Mutating a minibinder against an ATP-cone domain-containing protein

The binder covers a mostly helical surface of its target, an ATP-cone domain-containing protein from Planctomycetota. Leucine, isoleucine, alanine, phenylalanine, methionine and valine side chains form a nonpolar patch there, with charged residues on the same helices and in nearby loops.

Target sequence: MDIMSRSRKIVVNKRDGQIEAFDTAKLAGTLGRALGRSGGDISDARELARAIAIFLVRGKRRDIPSTAIFEMGLKALQHVEMSEAAEILELNHTLRNIRRKLVRVRHDDGRLTMWDKSWLVELAIRMWHVSRTTGRILAGEVEGEIISQDKPEVSRGEIIDLLNRRVAEFGLADAVPVGYETVGS

The starting binder has 70 residues and four helices: MFSRRELLIAFAMVLLAFVAKNGSDEIDYEEFLNMSPDEFKKLMRKAAANFGDSNDEDVRELLELFREED

Here is the predicted structure of the unmutated complex.
């Protein structure tokens, strides 16, 4: 019925090969935080994100580089004379990249290791029989939430809890818990 | 010169024109990203001069959204 419900799935390709579903509300949130910090009208973020979403949906590409999405947001703010919000958006982008490199995982024995989501991708595939693409999407959403918390470390238990919540929200359409399919077949 | 609302609408109309112009996935967003600020501003001024209704469903939906401010 509207652009967000027009059911064309657009996939965002990240530089490291990771995959994320395009989400208009996520883009609106990112632009809105920049507008709020610049003293602008946050409702403009929704309108700008919807304009970009309509543009992407009417295009024929089904996969878009994540850098292109960021640049579209940045240029949108610049073109509508919201340059302070554009500067804040760029700063937040840089800080987010720095935070990703700094987050540590606390293990049960107290060791701290670098954040590495590959084991989370493998866990999602093994436990819920999702595709590698779906596993990467789930792991990317967990990573995004961890980074947004702006904490220097996260426990393995917290990471697994976040994955479980994301699977419950998004992954049940095609996922079969271990044991169910073999029993019902 | 342009109000905030007029800028937003003109921006959206320019984006939709990029989609119609080439019909190629690889060109659609790259043309937007590669256009100079001055050229984009000229397109926004042309769009603003023609704020009349459009038969395109997506354009109509966008214009209705922007009009709800009042």
């Amino acid at each position: 019925m509207d652009i967000m419900s027009r059911s064309r799935k657009i996939v965002v390709n990240k530089r490291d090969g990771q995959i994320e579903a395009f989400d208009t509300a996520k883009l609106a949130g990112t632009l809105g935080r920049a507008l709020g910090r610049s003293g602008g009208d946050i409702s403009d973020a929704r309108e700008l994100a919807r304009a970009i979403a309509i543009f992407l949906v009417r295009g024929k590409r089904r996969d878009i580089p994540s850098t292109a999405i960021f640049e579209m947001g940045l240029k949108a703010l610049q073109h509508v004379e919201m340059s302070e919000a554009a500067e804040i958006l760029e700063l937040n982008h840089t800080l987010r990249n720095i935070r990703r490199k700094l987050v540590r995982v606390r293990h049960d024995d107290g060791r701290l290791t670098m954040w590495d989501k590959s084991w989370l991708v493998e866990l999602a595939i093994r436990m819920w029989h999702v595709s590698r693409t779906t596993g990467r999407i789930l792991a990317g959403e967990v990573e995004g939430e961890i980074i947004s918390q702006d904490k220097p470390e996260v426990s393995r238990g917290e990471i697994i809890d976040l994955l479980n919540r994301r699977v419950a929200e998004f992954g049940l359409a095609d996922a079969v818990p271990v044991g169910y399919e073999t029993v019902g077949s | 010169m342009f109000s905030r609302r007029e800028l937003l609408i003109a921006f959206a109309m320019v984006l939709l024109a990029f989609v119609a112009k080439n019909g190629s996935d690889e060109i659609d967003y790259e043309e937007f990203l590669n256009m100079s600020p001055d050229e984009f501003k000229k397109l926004m001024r042309k769009a603003a001069a023609n704020f009349g209704d459009s038969n395109d469903e997506d354009v109509r939906e966008l214009l209705e959204l922007f009009r709800e401010e009042d």

All structures and binding effects here are inferred by computation, not observed in experiments. Each round mutates the template, meaning the best design so far. Target residues are labelled as such, and all others belong to the binder.

Round 1 is Leu7Val/Phe11Ile/Leu15Met, all in helix 1. Leu7 touches target Val80, Phe11 sits among target Leu48, Ala51, Ala76, His79 and Val80, and Leu15 meets target Ala51, Ile52 and Phe55. The computed call is that binding is far down. No reliable bound structure emerges, and the template stays. Smaller, beta-branched residues at 7 and 11 may fit the helix and the patch poorly, though the three effects cannot be separated.

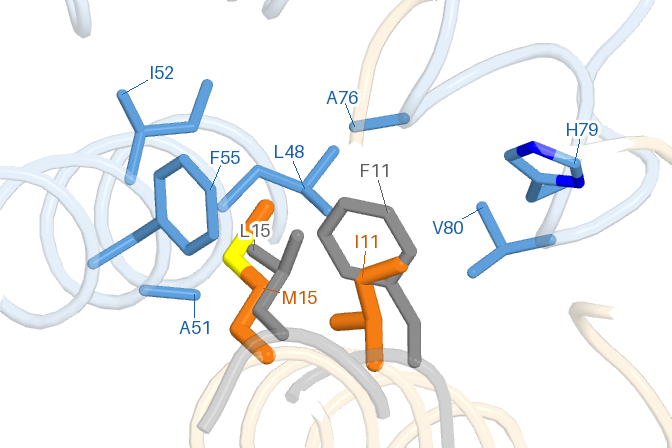
Phe11Ile and Leu15Met near target Leu48, Ala51, Phe55 and His79, with old side chains gray, new ones orange and target residues blue. Here and below, any dashes link polar atoms that lie close in one sampled model; a bond that most other predictions lack is treated as absent in the text.

Round 2 is Glu61Tyr, in helix 4, where the glutamate only grazes target Ile3. Predicted binding after Glu61Tyr is about the same. The tyrosine rests on target Ile3 and Ile54, while Tyr29 loses its hydrogen bond to target Arg61. Gain and loss may cancel, and the mutation is not kept.

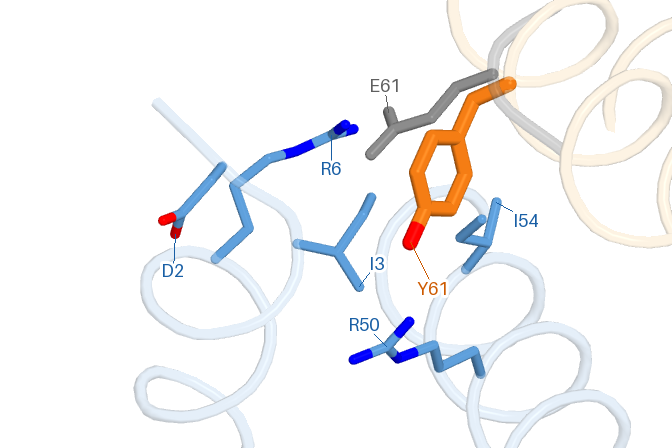
Glu61Tyr with target Ile3, Arg6, Arg50 and Ile54.

Round 3 is Asp28Leu, in helix 2, where the aspartate lies against target Phe55 and Gly59. The mutant is expected to bind much as the template does. Leucine retains only target Phe55, and the backbone hydrogen bond between Leu33 and target Lys75 disappears. A more hydrophobic residue seems to add little here, so Asp28 stays.

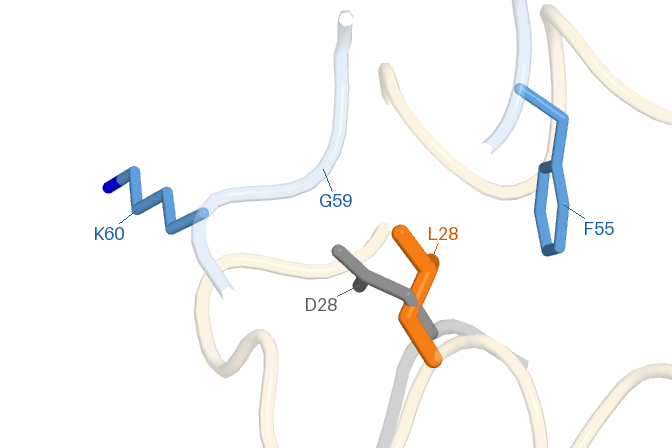
Asp28Leu beside target Phe55, Gly59 and Lys60.

Round 4 is Phe18Leu/Asp25Ser. Phe18, in helix 1, brushes target Phe55, and Asp25, in the following loop, contacts target Lys60 and Arg61. In this variant, interaction with the target is predicted to be favored. Leu18 still only brushes target Phe55, Ser25 hardly reaches target Lys60, and Tyr29 loses its hydrogen bond to target Arg61. These contacts do not explain the gain. Both mutations enter the template.

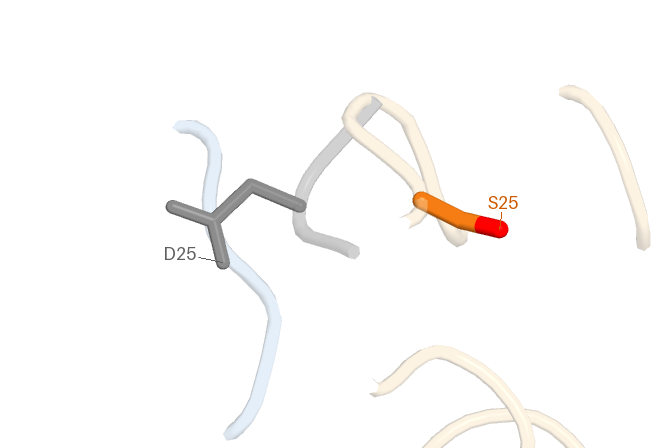
Asp25Ser, with the old binder laid onto the new pose and no target residue near enough to draw.

Round 5 is Leu15Phe/Leu63Tyr. Leu15 sits against target Ala51, Ile52 and Phe55, while Leu63, in helix 4, has no consistent partner on the target. The predicted effect of this entry is strongly unfavorable for binding. The binder cannot be placed with confidence, and the pair is dropped. A rigid ring may be too bulky at 15, although Tyr63 could also disturb the binder's fold.

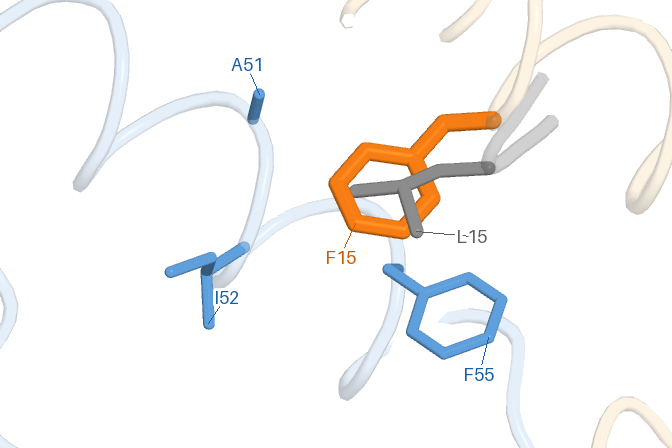
Leu15Phe with target Ala51, Ile52 and Phe55.

Round 6 is Leu7Arg/Leu15Met/Asp58Tyr. In this template Leu7 touches target Val80 and Glu81, Leu15 touches target Ala51, Ile52 and Phe55, and Asp58, in helix 4, makes no lasting contact. Here the call is that modelled binding is up, and all three are carried forward. Arg7 keeps both neighbors, adding a hydrogen bond to the backbone of target Val80 and a salt bridge to target Glu81. Met15 retains only target Phe55, which Leu18 now also contacts, and Tyr58 finds no stable partner. Arginine's long stem and charged tip plausibly suit this mixed nonpolar and acidic spot, but its share of the gain is not isolated.

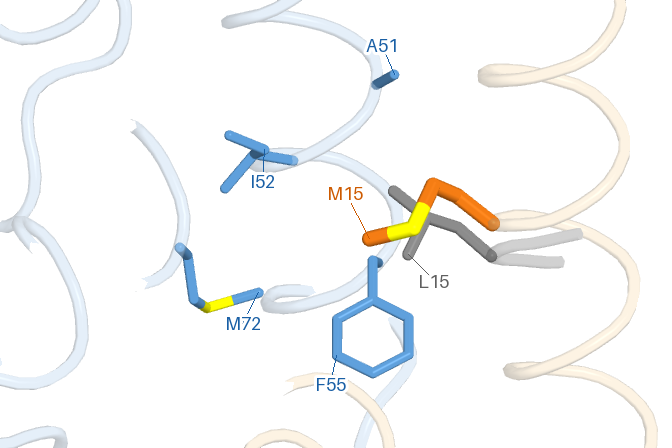
Leu15Met with target Ala51, Ile52, Phe55 and Met72.

Round 7 is Phe11Tyr/Phe40Met. Phe11 occupies the pocket of target Leu48, Ala51, Ala76, His79 and Val80, and Phe40, in helix 3, leans on target His79. Binding after these mutations is predicted to be much weaker. There is no dependable pose, and neither is kept. Burying a hydroxyl in a largely nonpolar pocket could be costly, as could losing the ring at 40.

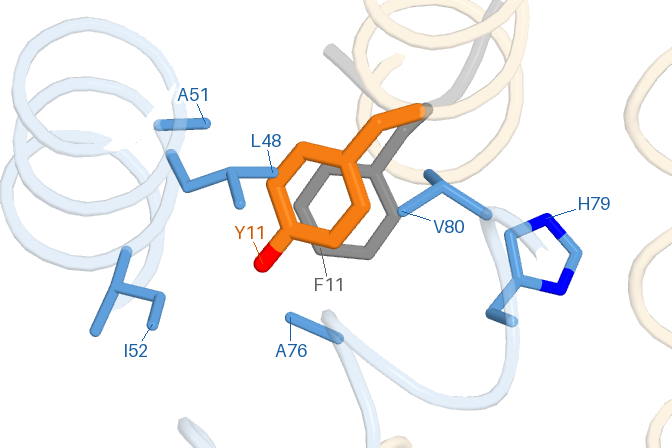
Phe11Tyr among target Leu48, Ala51, Ala76, His79 and Val80.

Round 8 is Glu69His, in the C-terminal tail, where the glutamate just reaches target Arg50. The mutant is expected to bind more avidly than the template, and replaces it. His69 has no persistent target contact, and Leu18 eases off target Phe55, so the contacts offer no reason for the improvement.

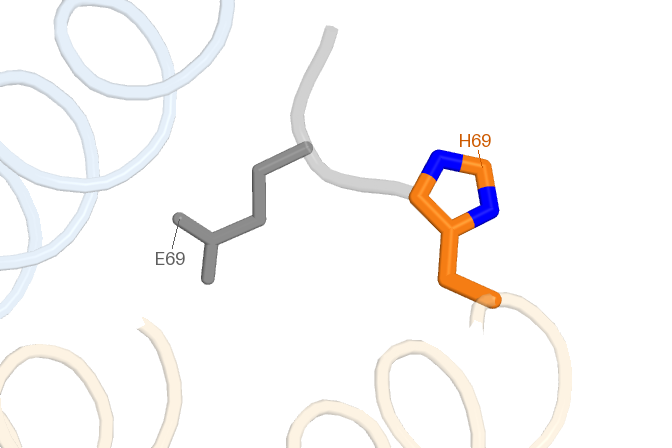
Glu69His, with the old binder superimposed on the new pose and no target residue within drawing range.

Round 9 is Phe11Leu/Ile27Leu. Phe11 spans its pocket from target Leu48 and Ala51 to target Ala76, His79 and Val80, while the loop residue Ile27 grazes target Arg61. With this variant, the modelled interaction is disfavored, and the template stands. Leu11 reaches only target Ala76 and Val80, and Leu27 remains marginal. Met15 picks up target Ala51 and Ile52, but this probably cannot make up for an underfilled pocket.

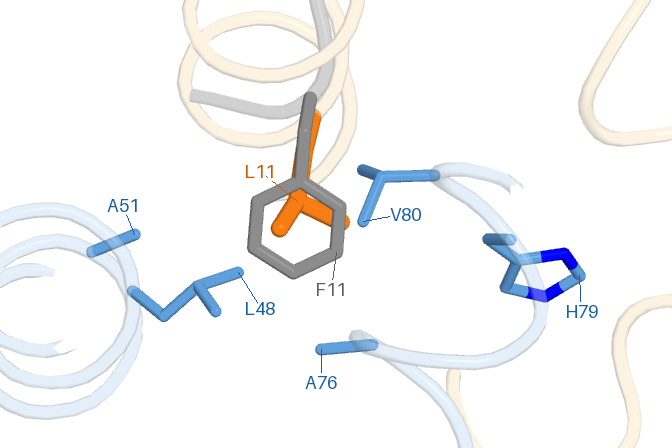
Phe11Leu with target Leu48, Ala51, Ala76, His79 and Val80.

Round 10 is Phe40Tyr/Tyr58Asp. Phe40 contacts target His79, and in the current template Tyr58 lies across target Arg50, Ala51 and Ile54. This entry is computed to be very unfavorable for binding and is set aside. Tyr40 still meets target His79, but Phe11 and Met44 lose it. Asp58 touches target Ile54 and forms salt bridges with target Arg6 and Arg58. The new charge pairs may be worth less than the packing lost at the two sites.

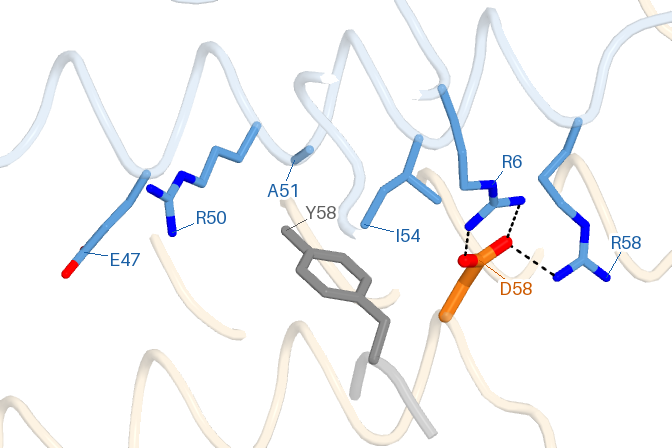
Tyr58Asp with target Arg6, Arg50, Ala51, Ile54 and Arg58.

Round 11 is Arg7His. The arginine lies against target Val80 and Glu81, bonding to the backbone of the first and pairing with the charge of the second. The call for Arg7His is that predicted binding is sharply down. Histidine touches only target Val80 and makes neither polar link, probably because it is shorter and mostly uncharged. This single mutation directly supports the value of Arg7, which stays.

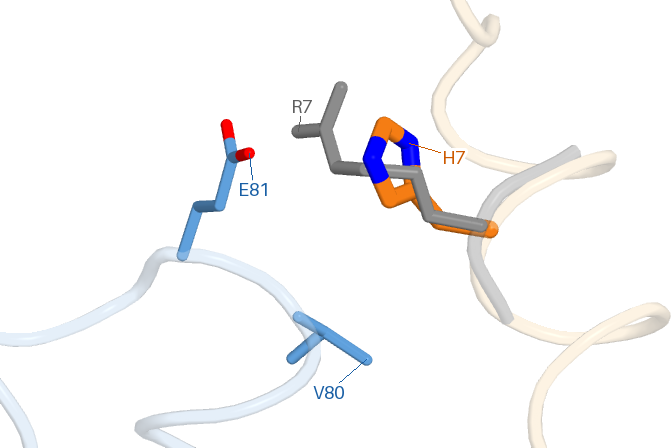
Arg7His beside target Val80 and Glu81.

Round 12 is Arg7Phe/Lys46Glu/Tyr58Asp. Arg7 engages target Val80 and Glu81, Lys46 in helix 3 has no regular target contact, and Tyr58 covers target Arg50, Ala51 and Ile54. Computed binding after these changes is far weaker, and none is retained. Phe7 touches both of arginine's neighbors without the polar links, Glu46 has no partner, and Asp58 again pairs with target Arg6 and Arg58. Together with round 11, this suggests that bulk alone is insufficient at 7, though the other mutations may contribute.

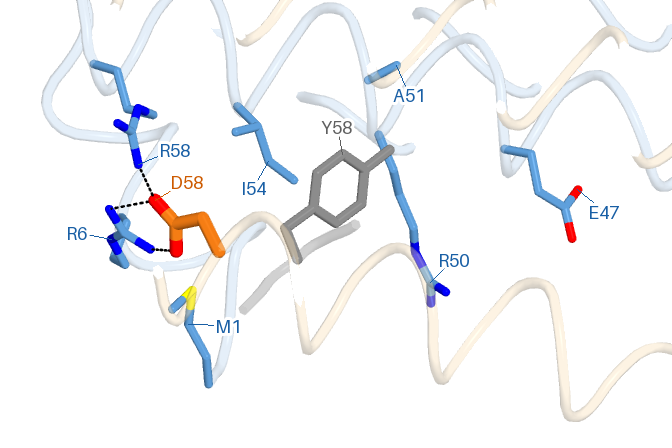
Tyr58Asp near target Arg6, Glu47, Arg50, Ile54 and Arg58.

Round 13 is Met35Glu/Tyr58Ile. Met35, in a loop, skims target Lys75, and Tyr58 rests on target Arg50, Ala51 and Ile54. The mutant is predicted to bind far less avidly than the template and is discarded. No trustworthy pose is available to show why. Beta-branched isoleucine might fit helix 4 poorly, or a charge at 35 might unsettle the loop.

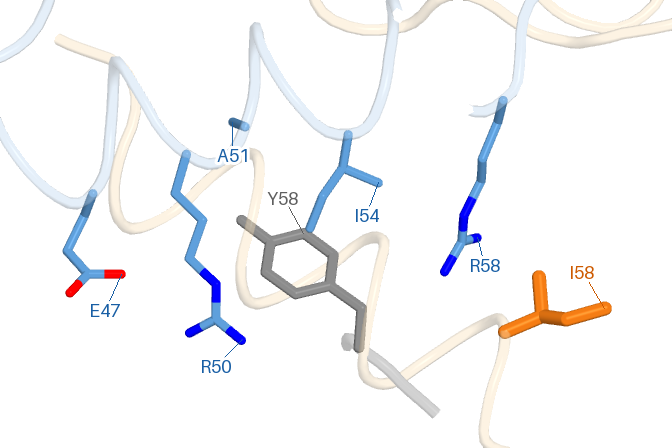
Tyr58Ile, with the variant laid onto the earlier design's pose near target Arg50, Ala51 and Ile54.

Round 14 is Ser25Asn/Leu33Tyr/Phe40Val. Ser25 is in faint contact with target Lys60, and Phe40 leans on target His79. Leu33, in helix 2, touches target Ala68, Glu71 and Met72 and has a backbone hydrogen bond with target Lys75. For this variant, interaction is expected to be heavily disfavored. Its placement is uncertain, and the template is unchanged. Crowding at 33 and a gap at 40 are both plausible causes.

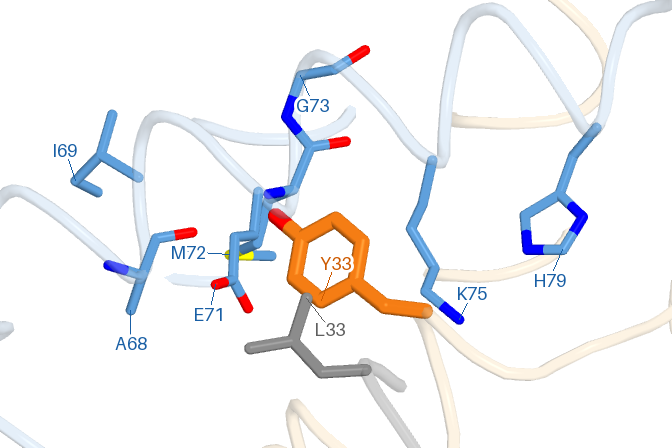
Leu33Tyr, with the variant overlaid on the earlier design's pose near target Ala68, Glu71, Met72 and Lys75.

Round 15 is Tyr29Phe/Phe40Met. Tyr29, in helix 2, nestles among target Arg61, Ile64, Pro65, Ala68 and Met72, and Phe40 adjoins target His79. The modelled effect of this entry is highly unfavorable for binding, so it is dropped. Phe29 loses only target Pro65, and Met40 keeps target His79 while Met44 loses it. These modest shifts hardly explain so large a fall, which could reflect the missing hydroxyl, the missing ring at 40, or both.

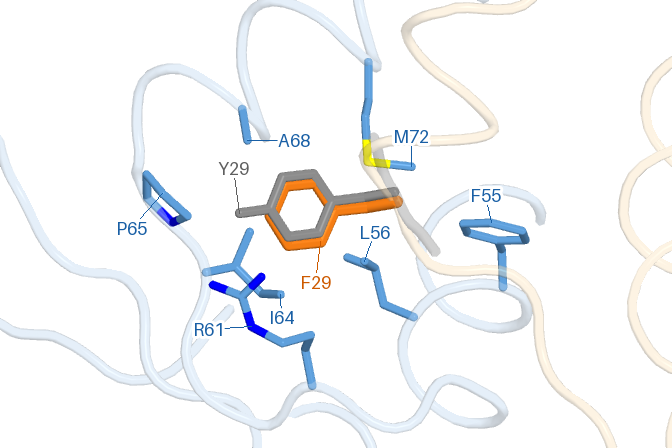
Tyr29Phe among target Arg61, Ile64, Pro65, Ala68 and Met72.

Round 16 is Tyr29Gln/Phe32Ile. Tyr29 has the same neighbors as before, and Phe32, a helical turn away, covers target Met72, Lys75 and His79. The computed call is that binding is steeply down. No convincing complex results, and both aromatics stay. Removing the two rings probably strips helix 2 of much of its packing surface.

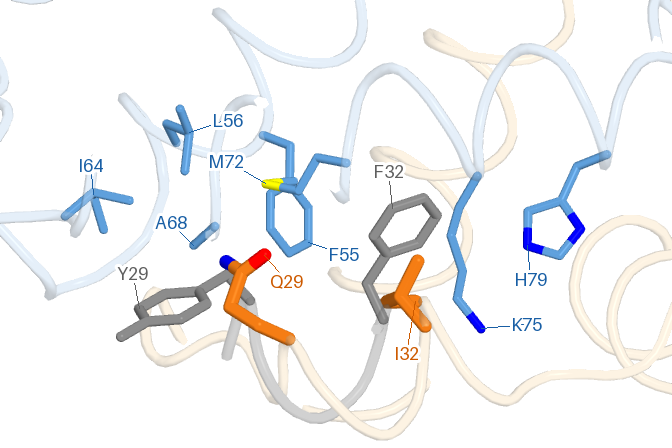
Tyr29Gln/Phe32Ile, with the variant laid onto the earlier design's pose near target Ile64, Met72, Lys75 and His79.

Round 17 is Leu8Phe/Phe40Leu/Phe66Tyr. Leu8, in helix 1, touches target Asp44 and Leu48, Phe40 touches target His79, and Phe66, in helix 4, grazes target Glu47. Binding after these mutations is expected to be much weaker. The pose is unresolved, and the template holds. A ring at 8 may crowd the interface, but this is also another poorly performing variant that lacks Phe40.

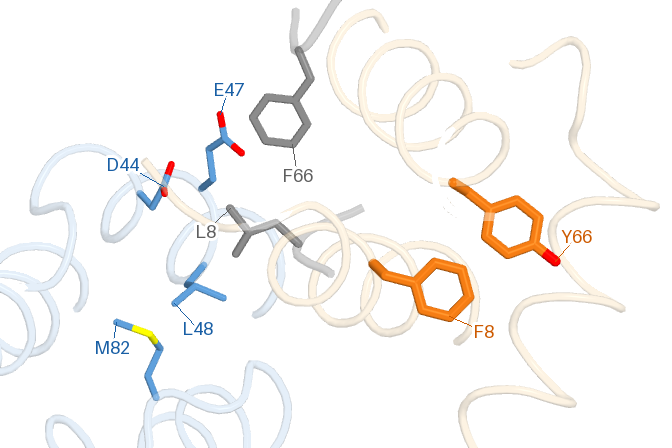
Leu8Phe and Phe66Tyr with target Asp44, Glu47, Leu48 and Met82.

Round 18 is Glu39Asp/Leu62Val. Glu39, in helix 3, has no sustained target contact, and Leu62, in helix 4, only brushes target Glu47. The mutant is predicted to bind more avidly than the template, and both mutations are kept. Neither new residue holds a target contact. Elsewhere, Arg5 pairs with target Glu47, Leu16 meets target Ile54, and Glu61 replaces Asp56 as the partner of target Arg58, while Tyr58 leaves target Arg50 and Ile54. The benefit may be indirect, through a resettling of the helices.

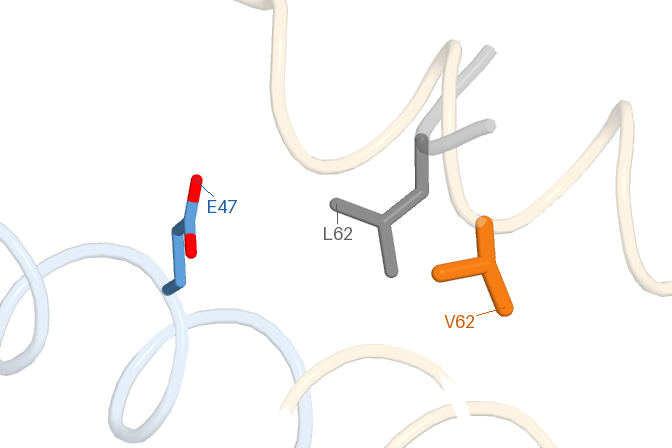
Leu62Val with target Glu47.

The best design overall comes from round 18 and is predicted to bind far better than the start, with a confidently modelled interface. It carries Leu7Arg/Leu15Met/Phe18Leu/Asp25Ser/Glu39Asp/Asp58Tyr/Leu62Val/Glu69His.

Final sequence: MFSRRERLIAFAMVMLALVAKNGSSEIDYEEFLNMSPDDFKKLMRKAAANFGDSNDEYVREVLELFREHD

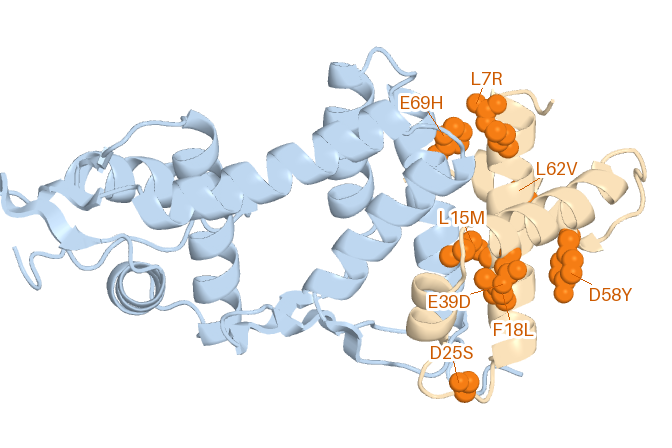
The whole final complex, with the target pale blue, the binder pale orange and side chains that differ from the start as orange spheres.

The predictions favor a nonpolar center with matched charges around it. On helix 1, the clearest preference is for arginine at 7, reaching target Glu81 and the backbone of target Val80. Phenylalanine at 11 appears best suited to the pocket between target Leu48 and His79. The best model also has Leu8 on target Leu48, Met15, Leu18 and Val19 on target Phe55, and Arg4 and Arg5 facing target Asp41, Asp44 and Glu47.

Beyond helix 1, the favored designs retain Tyr29, Phe32 and Leu33 along the surface from target Arg61 to His79, and Phe40 beside target His79. In the best model, Glu61 and Asp70 supply negative charge for target Arg58, Arg46 and Arg50. Tyrosine is favored at 58, although its contacts come and go.

The predictions argue against replacing Arg7, shrinking Phe11 or giving it a hydroxyl, putting rings at 8, 15 or 33, and exchanging the aromatics at 29, 32, 40 or 58. Apart from the case of Arg7, these cautions rest on combined mutations and are less certain for any one position. An added contact or salt bridge does not by itself ensure better predicted binding, and some gains come from positions that scarcely meet the target.